Q: The target is a DUF4258 domain-containing protein from Microbacteriaceae, possibly just one domain of it.

Target sequence: MRKLAAQNRADYREHDPVRSAAHERALDTIRDGTAQRAIRAGNIPAYLTSVPIAGRPDDIIVWELIHEPEGDRAIILWLGPLDPL

Starting nanobody: QVQLVESGGGLVQAGGSLRLSCAASERISSYFSMGWFRQAPGKEREFVAAIIIRADYTDYADSVKGRFTISRDNNKNTISLQMNSLKPEDTAVYYCAALKLKGSLTITDDDWHWGQGTQVTVSS

Backbone model:
Amino acid sequence: MRKLAAQNRADYREHDPVRSAAHERALDTIRDGTAQRAIRAGNIPAYLTSVPIAGRPDDIIVWELIHEPEGDRAIILWLGPLDPL
Amino acid sequence: QVQLVESGGGLVQAGGSLRLSCAASERISSYFSMGWFRQAPGKEREFVAAIIIRADYTDYADSVKGRFTISRDNNKNTISLQMNSLKPEDTAVYYCAALKLKGSLTITDDDWHWGQGTQVTVSS
Repeated sequence: MRKLAAQNRADYREHDPVRSAAHERALDTIRDGTAQRAIRAGNIPAYLTSVPIAGRPDDIIVWELIHEPEGDRAIILWLGPLDPL
Repeated sequence: QVQLVESGGGLVQAGGSLRLSCAASERISSYFSMGWFRQAPGKEREFVAAIIIRADYTDYADSVKGRFTISRDNNKNTISLQMNSLKPEDTAVYYCAALKLKGSLTITDDDWHWGQGTQVTVSS
């Protein structure tokens, strides 16, 4: 998990339990390979996963799939609100 | 409306360097990602380099890794592509592109905004 993603995840864990729980559920789907993903046009090698939050707009997780001889690994690049600040 | 203007293209000898710039009409911090694509005659447009603005994350096509560097300057509202160790196969029209995500994770070609392109020609 990249530094900015880890900072936001930790902030949500401390200050926003509802958002934190939604992100942890979405991260679990990425870990177990069941996450829905949108591949962006133009071949940027990153996936987007929706983070549904009860009563709020969805957040997103931006992540990368790394193909290694031992198997695929997910690297979390960023997580947070879909719309910019 | 998003408007992107490339500059810095030209003719250069193999082994030389060029720096491309892309000026944006909106604050680049409002974009999800920006990048560079190129198209040689008779070929499909191909990915060169991108930055995911929110993640401060850069990625490159394998053919340019170690030679090209994408960077951003929020004060000048630009992104740049430093191209070193240029080869004849780098000859192409280079396009700046930007992606905005407006309330949707479904991305289509219409979500990308493109500049008019700048010619880069590398002679042997």

How does the nanobody sit?

A: All structures and binding outcomes here are computational predictions, not measurements. Numbering runs sequentially along each chain, with no antibody scheme. The binder's CDR2 reaches target loop residues I44 and P45 and strand residues E64, L77, W78 and P81. Its F32 in CDR1 and L105 in CDR3 rest on the strands around target L48.

Q: What does the replacement D59Y do in CDR2?

A: The mutant ranks better and becomes the baseline. Aspartate touched only target P45, whereas tyrosine also covers I44, A46 and E64 and hydrogen-bonds to E64. A neutral donor probably suits that acidic neighbor better than another negative charge.

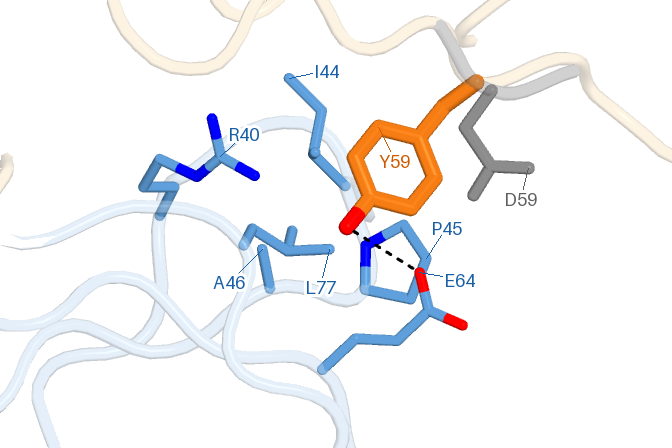
D59Y, with the old side chain gray, the new one orange, and target residues including P45 and E64 blue. The close-ups each come from a single predicted structure, whose polar contacts are dashed; the discussion ignores those that don't recur across predictions.

Q: What about R54M, L99W and D109M together?

A: Predicted binding is reduced, so the baseline stays. The mutant has no reliable placement. Methionine cannot reproduce the hydrogen bonds from binder R54 to the backbone of target P81 and L82, a possible cause, though the two CDR3 replacements may contribute.

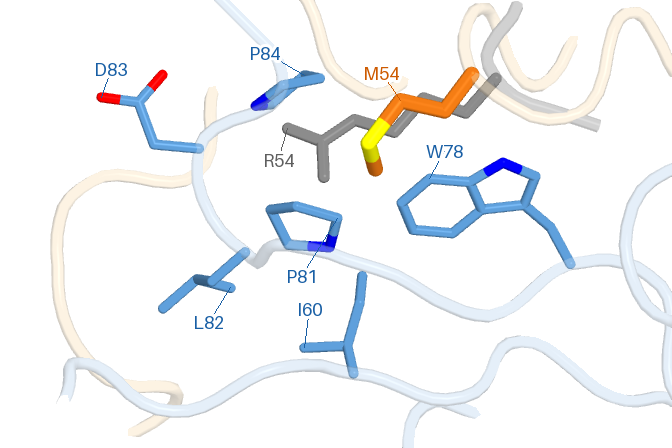
R54M near target W78, P81 and L82.

Q: And Y59Q?

A: It ranks about the same, and tyrosine is kept. Glutamine gives up the ring's broad contact but hydrogen-bonds to the backbone of target P45, which may compensate.

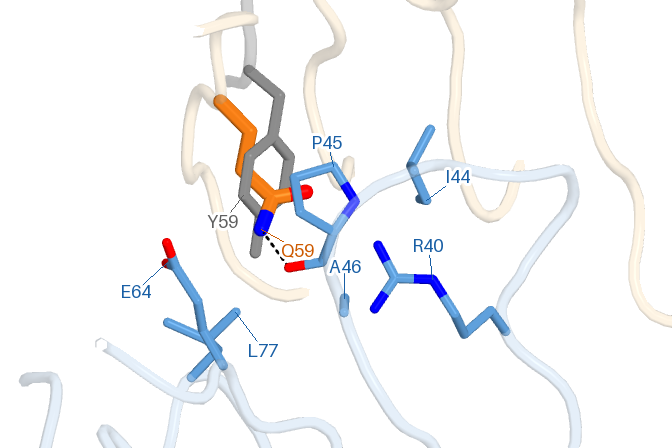
Y59Q near target P45 and E64.

Q: How do Y57K, Y59D and W112Y fare together?

A: The calculation strongly disfavors them, and they are dropped. Binder Y57 and Y59 both hydrogen-bonded to target E64, and W112 touched target I44. The mutant cannot be placed with confidence, and no single replacement can be blamed.

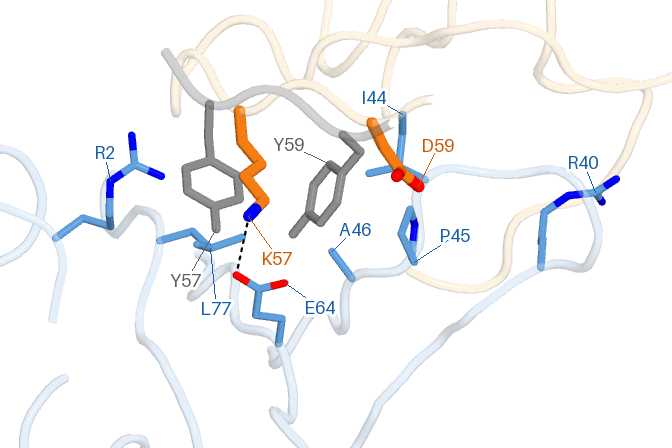
Y59D and Y57K near target E64 and L77.

Q: What happens with A50D, G103R and W112Y?

A: Predicted binding is improved, and all three carry forward. In CDR2, D50 keeps alanine's contact with target I44 and adds a salt bridge to R40. In CDR3, Y112 rests against target A41, where tryptophan met I44, while R103 only grazes target L82. The charge pairing is a plausible contributor, but it is not isolated.

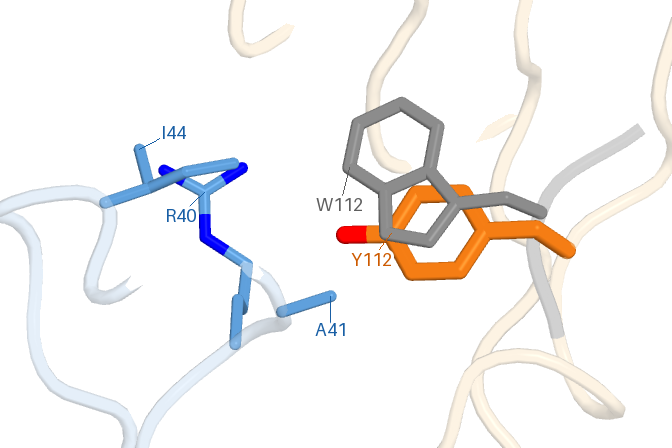
W112Y near target A41 and I44.

Q: And S30G with Y31F, in CDR1?

A: This pair is favored by the calculation and joins the baseline. Position 30 just brushes target P84 before and after, and neither ring at 31 holds a lasting contact. Binder L105 regains contact with target I60, but the replaced residues' own contacts do not explain the gain.

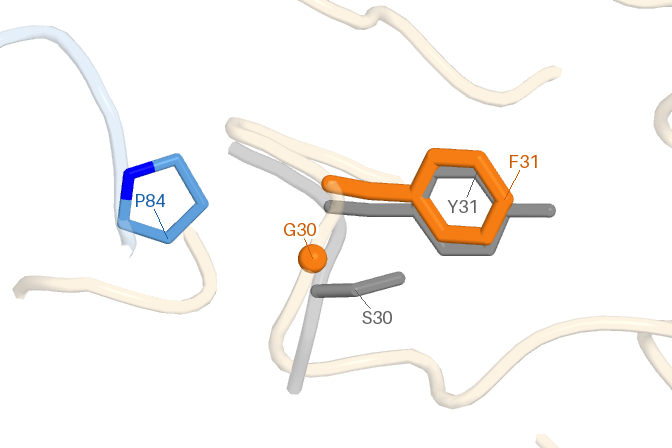
S30G and Y31F near target P84.

Q: What does I52D do in CDR2?

A: It ranks far worse and is discarded. Isoleucine lay against target R40, and with aspartate no dependable complex emerges. Although arginine is positive, this spot seems to need nonpolar bulk against its side chain.

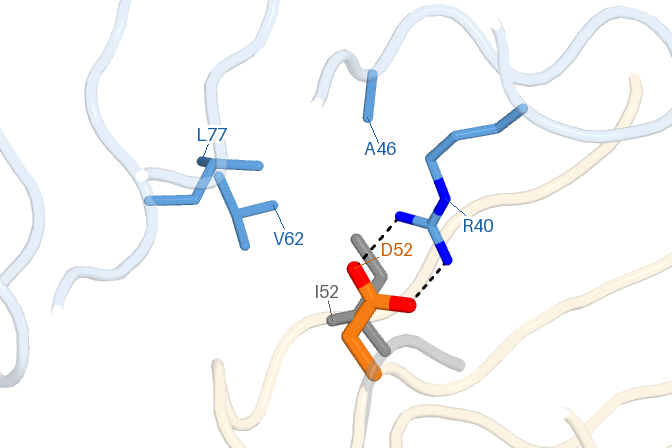
I52D near target R40 and V62.

Q: And I52P?

A: Predicted binding is greatly reduced, so isoleucine stays. Proline makes no lasting contact, and binder A55, Y59 and L99 lose packing against target L77, E64 and R40, respectively. Its short, rigid ring may both lack the reach and distort CDR2.

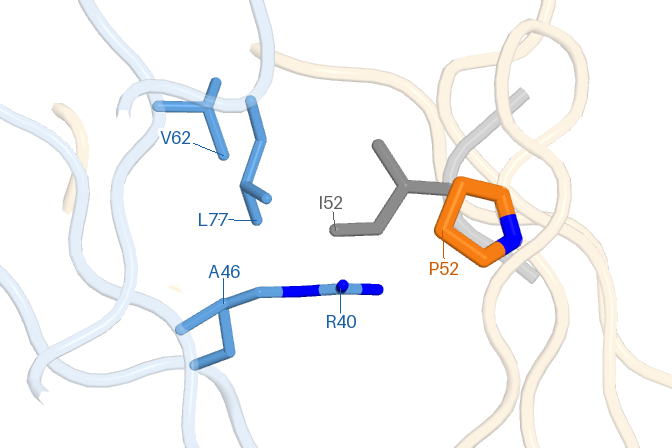
I52P near target R40 and L77.

Q: What about Y59S with Y112V?

A: The pair is strongly disfavored and set aside. Binder Y59 spanned target I44 to A46 and bonded to E64, while Y112 bonded to the backbone of target A41. Neither smaller residue holds a contact, suggesting lost reach at one or both sites.

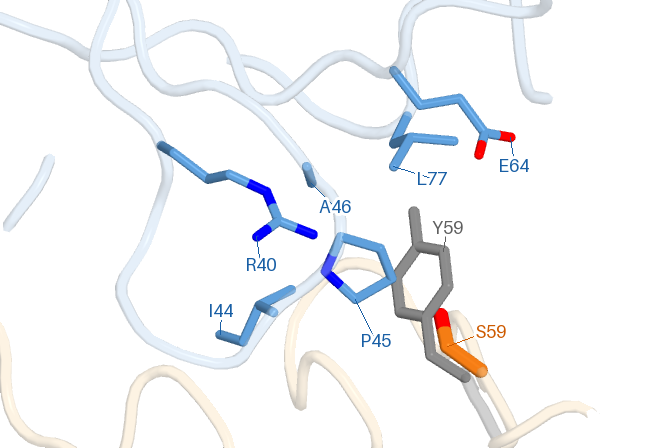
Y59S near target P45, A46 and E64.

Q: How does L99Y fare in CDR3?

A: The mutant ranks far below the baseline, which stands. Leucine rested against target R40. Tyrosine finds no stable partner, and binder I52 loses R40 too, so the larger ring probably fits poorly.

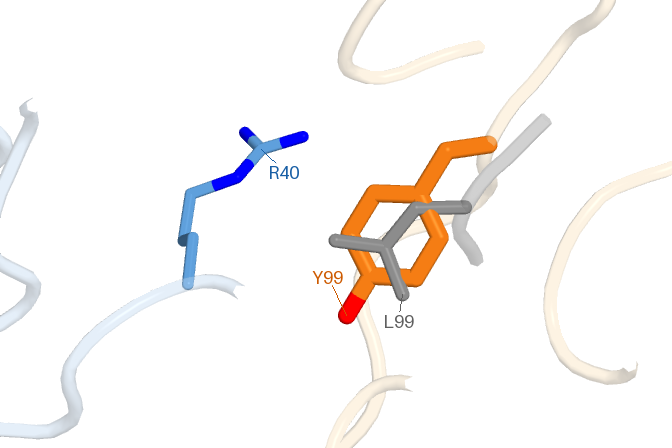
L99Y near target R40.

Q: What about Y57K alone?

A: The calculation favors it, making it the new baseline. Tyrosine touched target R2 and L77 and hydrogen-bonded to E64. Lysine loses R2, keeps L77 and forms a salt bridge with E64, so charge pairing likely helps. Its earlier showing may therefore reflect its companion replacements or the older baseline.

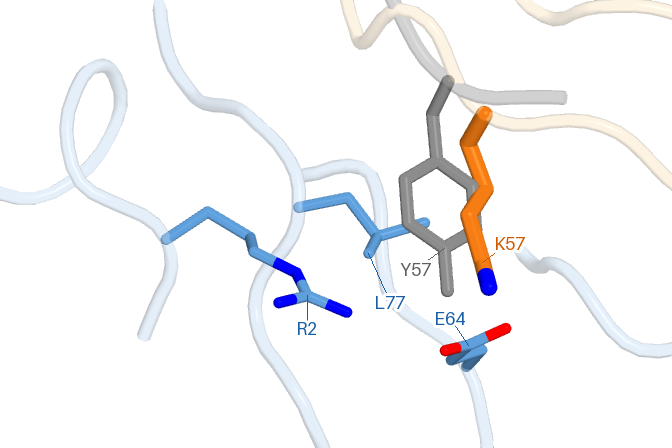
Y57K near target R2, E64 and L77.

Q: And K100R in CDR3?

A: Predicted binding is essentially unchanged, and lysine remains. Neither side chain engages the target steadily, consistent with little effect from swapping one positive residue for another.

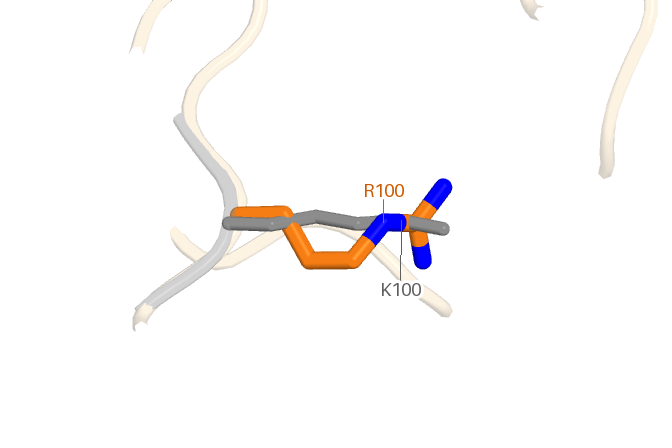
K100R, with no target residue close enough to be drawn.

Q: What does R54V do?

A: It ranks worse, so arginine is retained. Valine still touches target W78 but loses P84 and the hydrogen bonds to the P81 and L82 backbone. Arginine's length and donor groups appear useful for holding that stretch.

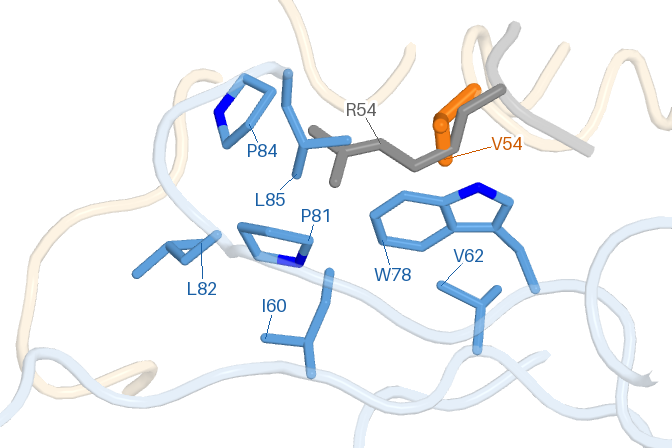
R54V near target W78, P81, L82 and P84.

Q: What about Y59F, K102N and R103I?

A: Predicted binding falls sharply, and none is kept. Phenylalanine contacts target I44, A46, E64 and L77 but lacks the hydroxyl that bonded to E64. Binder positions 102 and 103 only skim the target either way. The lost bond may matter, but so may removing two positive charges from CDR3.

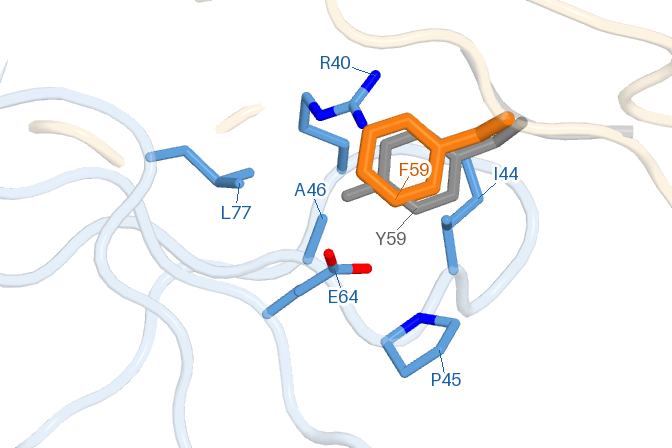
Y59F near target A46, E64 and L77.

Q: And S33K with R103K?

A: These rank far worse, leaving the baseline in place. Binder K103 settles against target L82, which arginine only grazed. In CDR1, serine lay at the edge of target R40, whereas K33 brushes A41, G42 and I44. Binder D50 and I52 both lose R40, perhaps because the new positive charge displaces it, though the replacements are not separated.

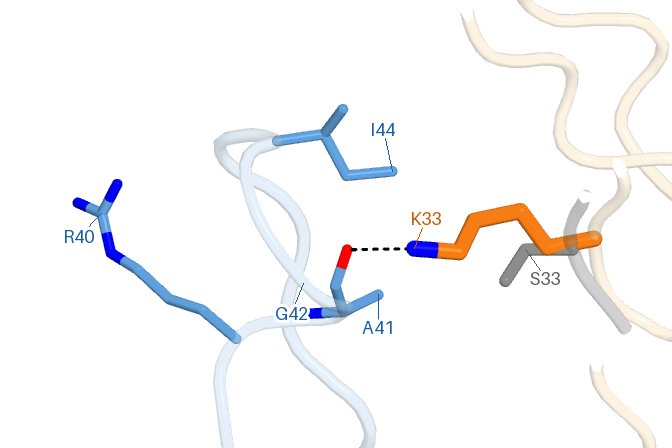
S33K near target R40, A41 and I44.

Q: What happens with I52D, Y59I and L101W?

A: The combination is heavily disfavored and not adopted. The original residues held target R40, E64 and the L48 and L82 pair, respectively, and the mutant has no trustworthy placement. I52D was already strongly disfavored alone, so little can be inferred about the others.

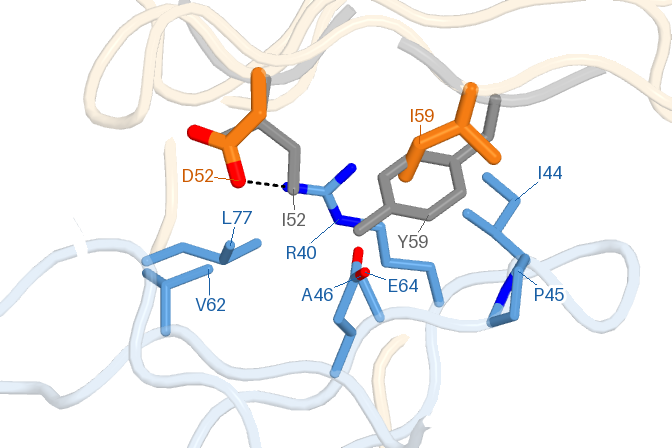
Y59I and I52D near target R40 and E64.

Q: And L99V?

A: It ranks far worse, and leucine stays. The shorter valine loses target R40, as does binder I52. With tyrosine also disfavored, this site appears to need something close to leucine's size and shape.

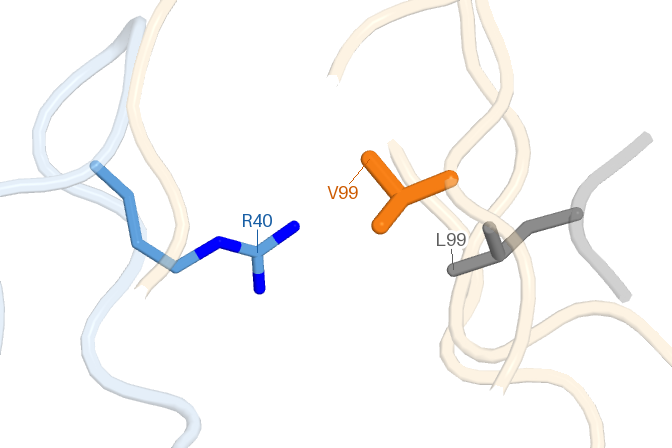
L99V near target R40.

Q: Which design is best overall?

A: The baseline carrying S30G, Y31F, A50D, Y57K, D59Y, G103R and W112Y. It ranks far better than the start, with a confidently predicted interface.

Final nanobody: QVQLVESGGGLVQAGGSLRLSCAASERISGFFSMGWFRQAPGKEREFVADIIIRADKTYYADSVKGRFTISRDNNKNTISLQMNSLKPEDTAVYYCAALKLKRSLTITDDDYHWGQGTQVTVSS

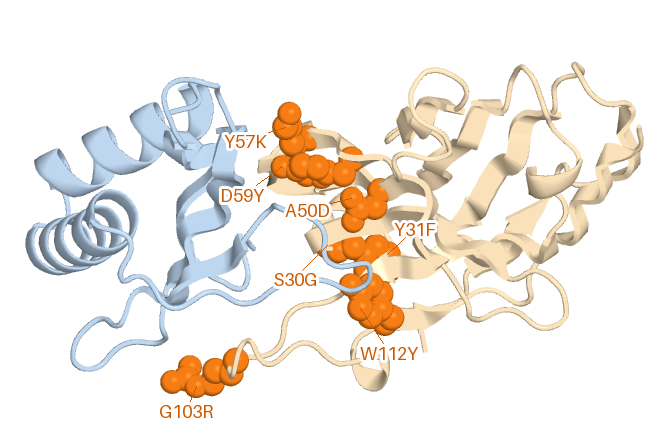
The final complex, with the target pale blue, the binder pale orange and side chains that differ from the start as orange spheres.

Q: What does this target want from a binder?

A: The predictions favor surrounding target R40 with nonpolar side chains, particularly binder I52 and L99, alongside an acidic partner at 50, though D50's benefit is never isolated. Near target E64, they favor lysine at 57 and a long, neutral hydrogen-bonding residue at 59, with tyrosine and glutamine comparable on an early baseline. Arginine at 54 suits the backbone of target P81 and L82. Binder F32, L101 and L105 cover the hydrophobic patch around target L48, although none is varied alone.

The calculations argue against aspartate or proline at 52, valine or tyrosine at 99, aspartate at 59 and a short nonpolar residue at 54. More tentatively, they discourage lysine at 33, close to target R40.